The target is a bacterial PilT domain protein: MKLLLDTHVLIWVFDGSADLATTAKEVIADGRNEVFVSAVTAWEIAIKRSLGKLELRGDYQRGLTLYRFTPLAISTEHALATETLPPHHADPFDRLLIAQATLEGLTIISRDARFADYGVELIKA

The starting binder is a nanobody: QLQLVESGGGLVQAGGSMRLSCAASRNIATDPTGWHRQAPGKQRELVAKIGIFSITYADSVKGRFTISRDNTKNTVYLQMNSLKVEDTAVYYCAAKEALNAPPYWGQGTQVTVSS

The site combines a hydrophobic patch on the target (Ile11, Phe14, Ile45, Leu54, Leu56, Tyr60) with the charged Asp15 and Arg57. The binder's CDR2 sits there, while CDR1 reaches target Arg62 and CDR3 meets the helix carrying target Lys25 and Ala29. Numbering is sequential along each chain and follows no antibody scheme. Nothing here is measured in a lab: structures and outcomes are all computed. Each variant is built on the best design so far, the parent.

The first variant is T30D/F53I/N100S/P102V. Binder Thr30 rests on target Arg62, and binder Phe53 fills the hydrophobic patch. Relative to the parent, this is predicted to bind worse. Asp30 forms a salt bridge with Arg62, but Ile53 reaches only target Phe14 and Tyr60, and the binder shifts, losing backbone hydrogen bonds to target Arg57. The smaller side chain likely anchors CDR2 less well.

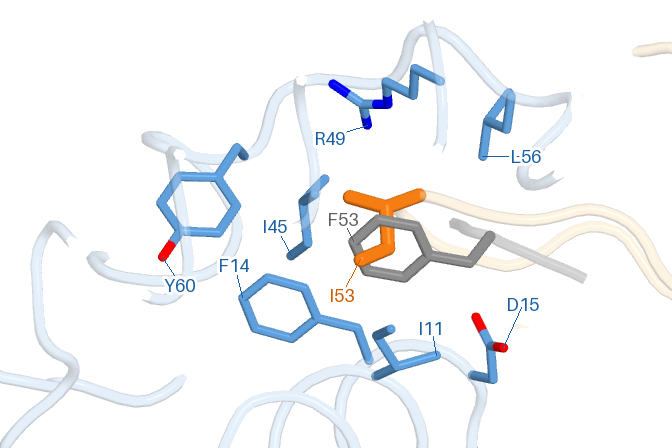
F53I beside target Ile11, Phe14 and Tyr60, with the old side chain gray, the new one orange and target residues blue. In every panel, a dashed line is a polar contact in that particular model; the text follows the consensus of the predictions, so the two can differ.

S54T/T56S/L99P/N100S changes binder Ser54, which hydrogen-bonds to target Asp15, and Leu99, which lies against target Lys25, Ile28 and Ala29. The variant is predicted to perform far worse than the parent. It cannot be placed reliably on the target, so there are no contacts to explain the drop.

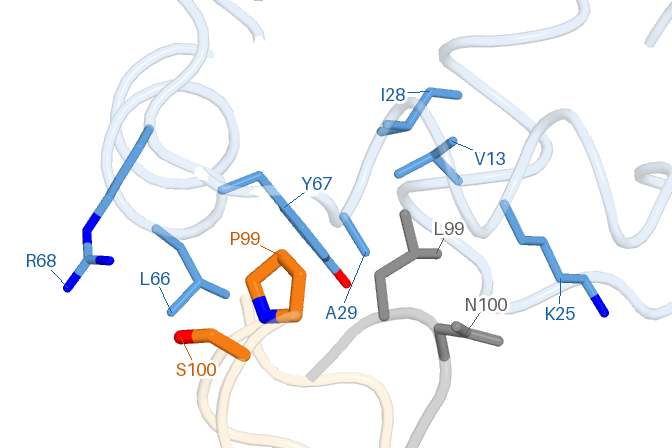
L99P and N100S near target Lys25, Ile28 and Ala29.

In T30D/P32L/I52R, binder Pro32 starts against target Asp15 and Gly16, while Ile52 touches target Phe14 and pairs with the Arg57 backbone. Following these replacements, predicted binding is severely impaired, with no dependable pose. A charge beside Phe14 or the loss of proline's rigidity could be responsible.

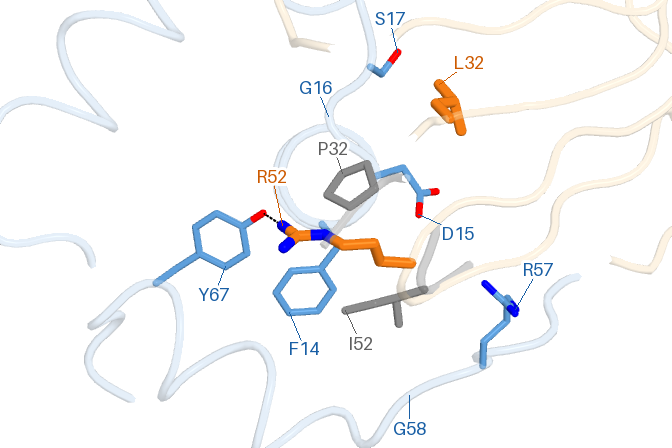
I52R and P32L with target Phe14, Asp15, Gly16 and Arg57.

D31Y/I50L/F53W alters the binder's Phe53 in the patch, Ile50 on target Arg57, and Asp31, which grazes target Leu66. It is expected to bind far worse than the parent, and its placement is uncertain. Tryptophan may be too bulky for the patch, though it is not tested alone.

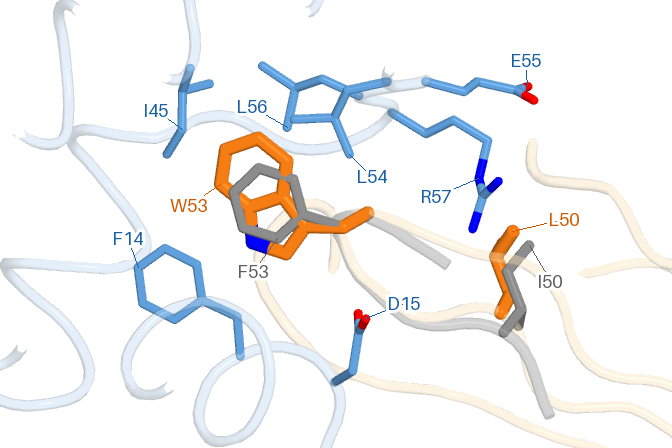
F53W and I50L with target Phe14, Ile45, Leu56 and Arg57.

D31Y/I52F/S54T replaces the binder residues that brush target Leu66, touch Phe14 and hydrogen-bond to Asp15, respectively. This variant is predicted to perform better and becomes the parent. Phe52 keeps its backbone hydrogen bonds and spreads across target Phe14, Leu56, Gly58, Asp59 and Tyr60. Tyr31 settles on Leu66, and Thr54 adds packing while still bonding to Asp15. The gain plausibly comes from covering more surface without disturbing the polar contacts.

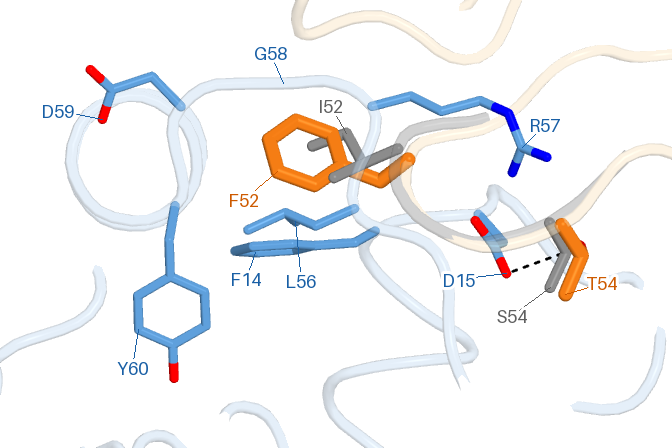
I52F and S54T with target Phe14, Asp15, Leu56 and Tyr60.

T30N/P32R/E97Y acts on binder Thr30 at target Arg62, Pro32 at target Asp15 and Gly16, and Glu97 at the edge of target Leu66. The modelled complex shows impaired binding. Asn30 bonds to the target's Asp59 backbone, and both it and Tyr97 reach Leu66, but binder Tyr31 loses Leu66 and Ile50 loses target Arg57. The new contacts seem to displace existing ones.

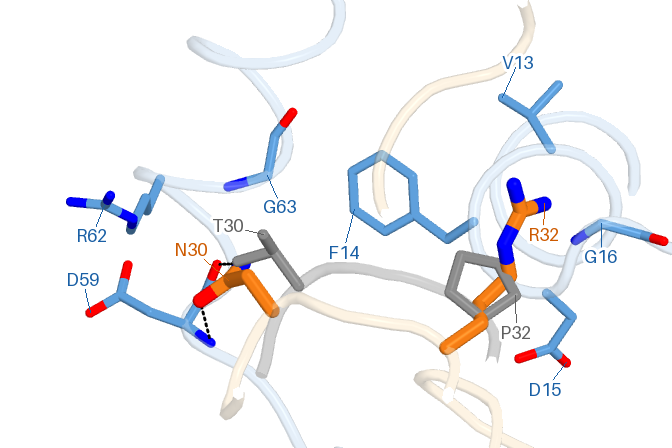
P32R and T30N with target Asp15, Gly16, Asp59 and Arg62.

G51S/F52I/F53L/T54S rewrites the CDR2 stretch that covers the patch and holds target Asp15. Relative to the parent, it is predicted to bind far worse. No trustworthy pose emerges, perhaps because the smaller aliphatic side chains cannot stand in for the rings.

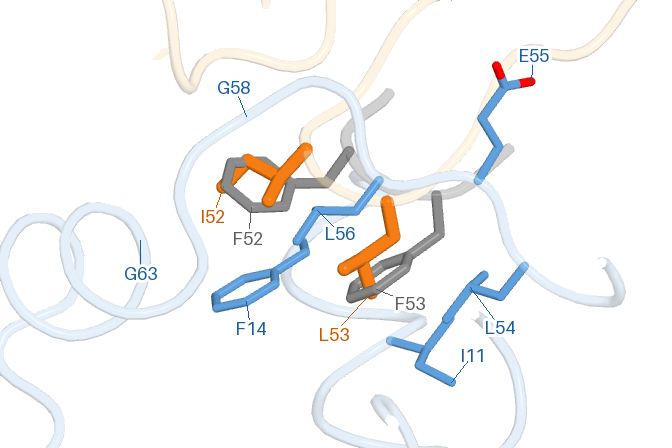
F53L and F52I with target Ile11, Phe14, Leu54 and Leu56.

In T30D/K96T/L99P, binder Thr30 starts on target Arg62, Lys96 has no stable partner, and Leu99 touches target Val13, Lys25, Ile28 and Ala29. The variant is predicted to perform on par with the parent, which is kept. Asp30 gains a salt bridge to Arg62 and a hydrogen bond to the target's Asp59 backbone, while Pro99 moves to target Tyr67. Gains and losses may cancel.

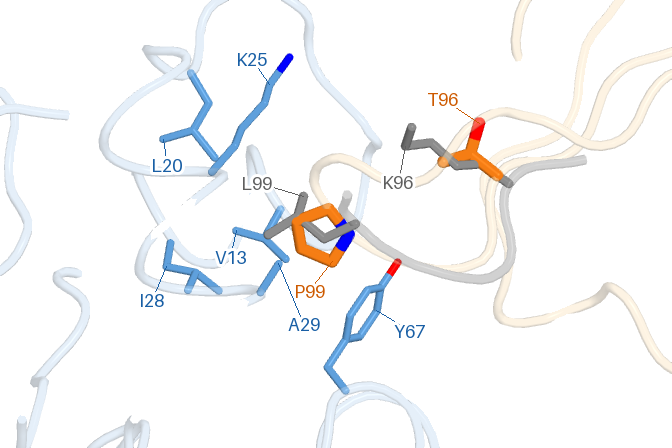
L99P and K96T near target Lys25, Ile28, Ala29 and Tyr67.

A29T/I50Q/T54E/I55W involves binder Ile50 and Ile55, both against target Arg57, and Thr54, the partner of target Asp15. Afterwards, computed binding is much weaker. Trp55 still meets Arg57, but Gln50 does not, and Glu54 puts a negative charge beside Asp15. Swapping a side-chain hydrogen bond for repulsion is a likely cost.

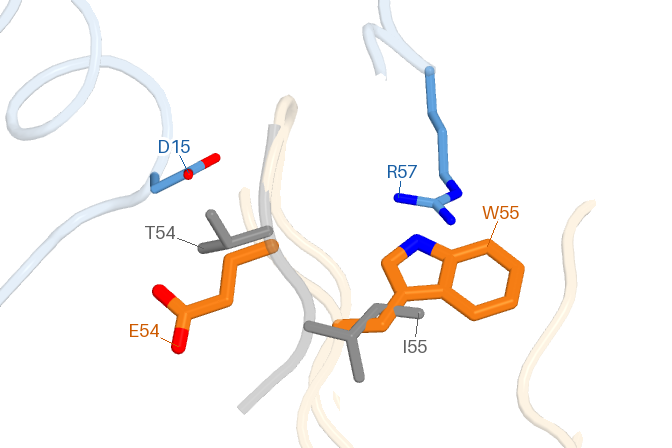
T54E and I55W with target Asp15 and Arg57.

F52T/F53W/E97F changes both binder rings on the patch, plus Glu97 near target Leu66. It is predicted to bind far worse than the parent. There is no reliable structure to inspect, but threonine may cover too little and tryptophan may again fit poorly.

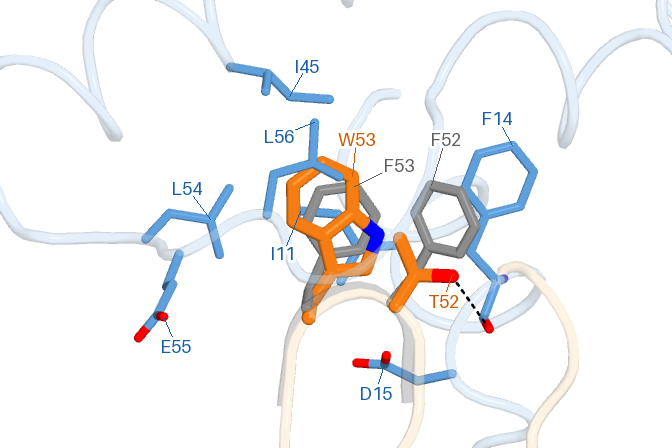
F53W and F52T with target Ile11, Phe14, Ile45 and Leu56.

With Y31F/I50F/G51Q/N100R, the outgoing Tyr31, Ile50 and Asn100 touch target Leu66, Arg57 and Ala29, respectively, and binder Gly51 skims target Asp15. The variant is expected to perform far worse than the parent. Those packing contacts survive and Gln51 bonds to the Asp15 backbone, yet binder Pro32 and Lys49 both lose target Gly16. A side chain at position 51 may crowd this region.

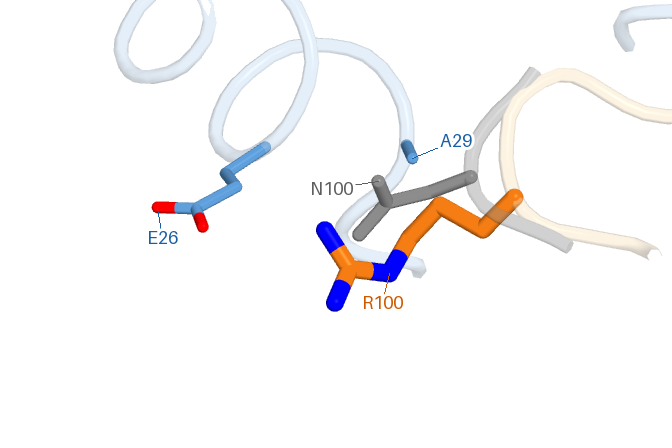
N100R with target Glu26 and Ala29.

T30Q/F53K/T54N replaces the binder's contacts with target Arg62, the patch and Asp15. The complex shows greatly impaired predicted binding and no settled arrangement. Burying lysine among hydrophobic side chains would be costly, which makes it the leading suspect.

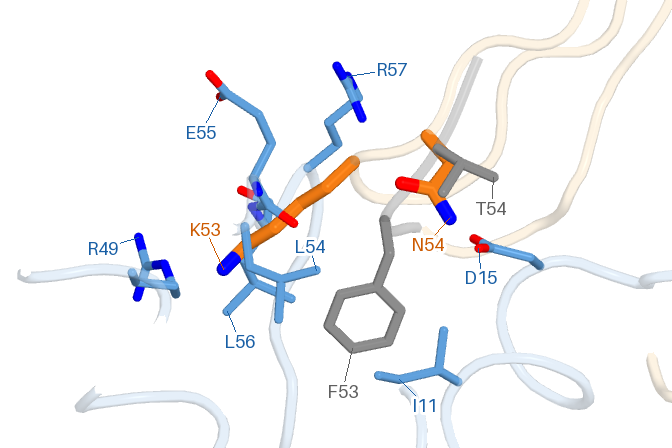
F53K and T54N laid onto the parent's pose, with target Ile11, Asp15, Leu54 and Leu56.

In A29Y/F53V/T54S, binder Ala29 just reaches target Arg57, Phe53 occupies the patch and Thr54 holds target Asp15. This variant is expected to bind worse than the parent. Tyr29 finds target Gly58 and Ser54 keeps the hydrogen bonds, but Val53 packs only against target Ile11 and Leu54. Valine appears too short to fill the space.

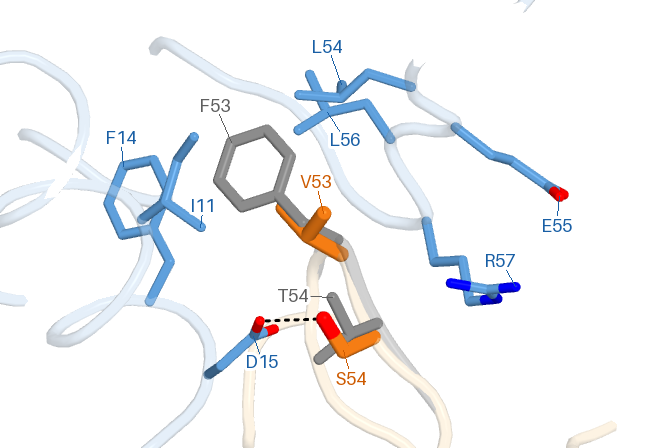
F53V and T54S with target Ile11, Phe14, Asp15 and Leu54.

F52Y/L99P/N100T modifies binder Phe52, which spans target Phe14 and the loop leading to Tyr60, and the CDR3 residues on target Ala29. The variant is predicted to perform worse than the parent. Tyr52 gains target Gly63 but loses Asp59 and Tyr60, Pro99 moves to target Tyr67, and Thr100 touches target Lys25 and Ala29. Either the added hydroxyl or the lost leucine packing could matter.

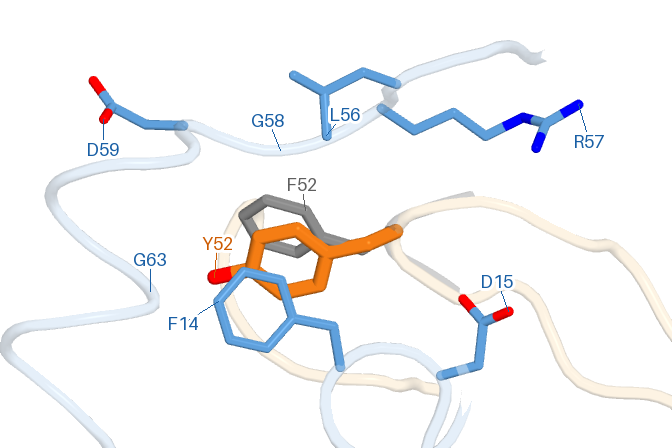
F52Y with target Phe14, Leu56, Asp59 and Gly63.

A29E/T30D/A98P starts from sparse contacts: binder Ala29 grazes target Arg57, Thr30 leans on target Arg62, and Ala98 has no lasting partner. Following these replacements, predicted binding improves, and the variant becomes the parent. Glu29 and Asp30 both form salt bridges with Arg62, and Pro98 lies against target Leu66 and Tyr67. Charge pairing and new hydrophobic contact may each contribute.

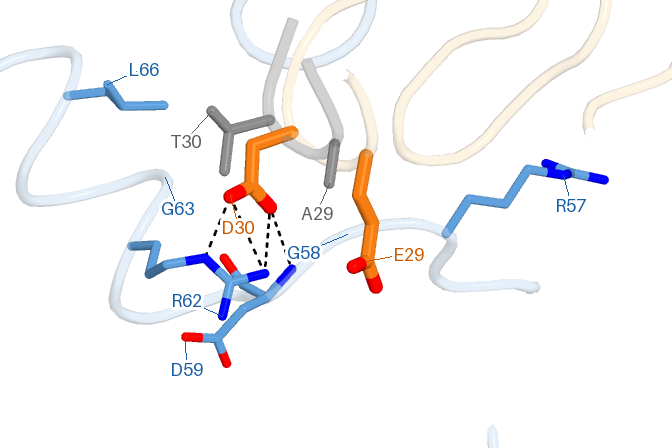
T30D and A29E with target Arg57, Asp59 and Arg62.

K96T/L99P/A101L/P103D reworks CDR3, where of these residues only Leu99 makes steady contact, with target Ile28, Ala29 and Tyr67. It is predicted to bind better than the parent and is carried forward. Pro99 sits on target Tyr67 and Arg68, Leu101 covers target Lys25, Ala29 and Tyr67, and Asp103 forms a salt bridge with Lys25. Leu101 seems to take over surface that Leu99 vacates, which could explain why earlier L99P variants bring no gain.

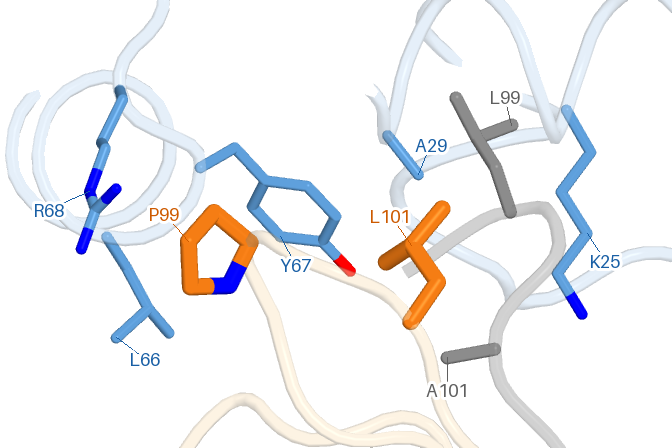
L99P and A101L, with the old binder laid onto the new pose, beside target Lys25, Ala29, Tyr67 and Arg68.

D30T/P32F/F53E/N100W changes binder Asp30, paired with target Arg62, Pro32 on target Asp15 and Gly16, and Phe53 in the patch. The variant is predicted to perform far worse than the parent and has no credible pose. A carboxylate in a hydrophobic site next to Asp15 is probably unfavorable, as is losing the salt bridge.

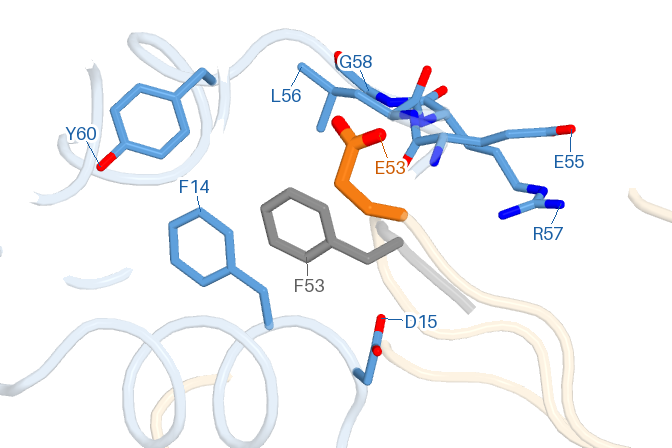
F53E laid onto the parent's pose, with target Phe14, Asp15, Leu56 and Tyr60.

The best design carries A29E/T30D/D31Y/I52F/S54T/K96T/A98P/L99P/A101L/P103D. Its interface is modelled with confidence, and it is predicted to bind far better than the start.

Its sequence is: QLQLVESGGGLVQAGGSMRLSCAASRNIEDYPTGWHRQAPGKQRELVAKIGFFTITYADSVKGRFTISRDNTKNTVYLQMNSLKVEDTAVYYCAATEPPNLPDYWGQGTQVTVSS

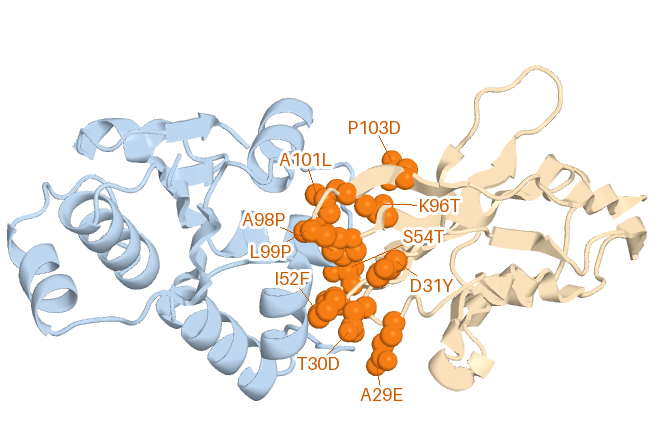
The whole final complex, with the target pale blue, the binder pale orange and side chains that differ from the start as orange spheres.

Because the replacements come in groups, preferences at single positions are inferences. The predictions favor a CDR2 with phenylalanine at both 52 and 53 on the hydrophobic patch, a small hydroxyl side chain at 54 for target Asp15, and intact backbone hydrogen bonds to target Asp15 and Arg57. In CDR1 they favor acids at 29 and 30 facing target Arg62, tyrosine at 31 on target Leu66, and the original Pro32. In CDR3 they favor prolines at 98 and 99 around target Tyr67, together with leucine at 101 and aspartate at 103 toward target Lys25.

On the binder, the changes to avoid are replacing Phe53, Gly51 or Pro32 and putting a charge at positions 52 to 54. Every variant that does any of these is predicted to bind worse.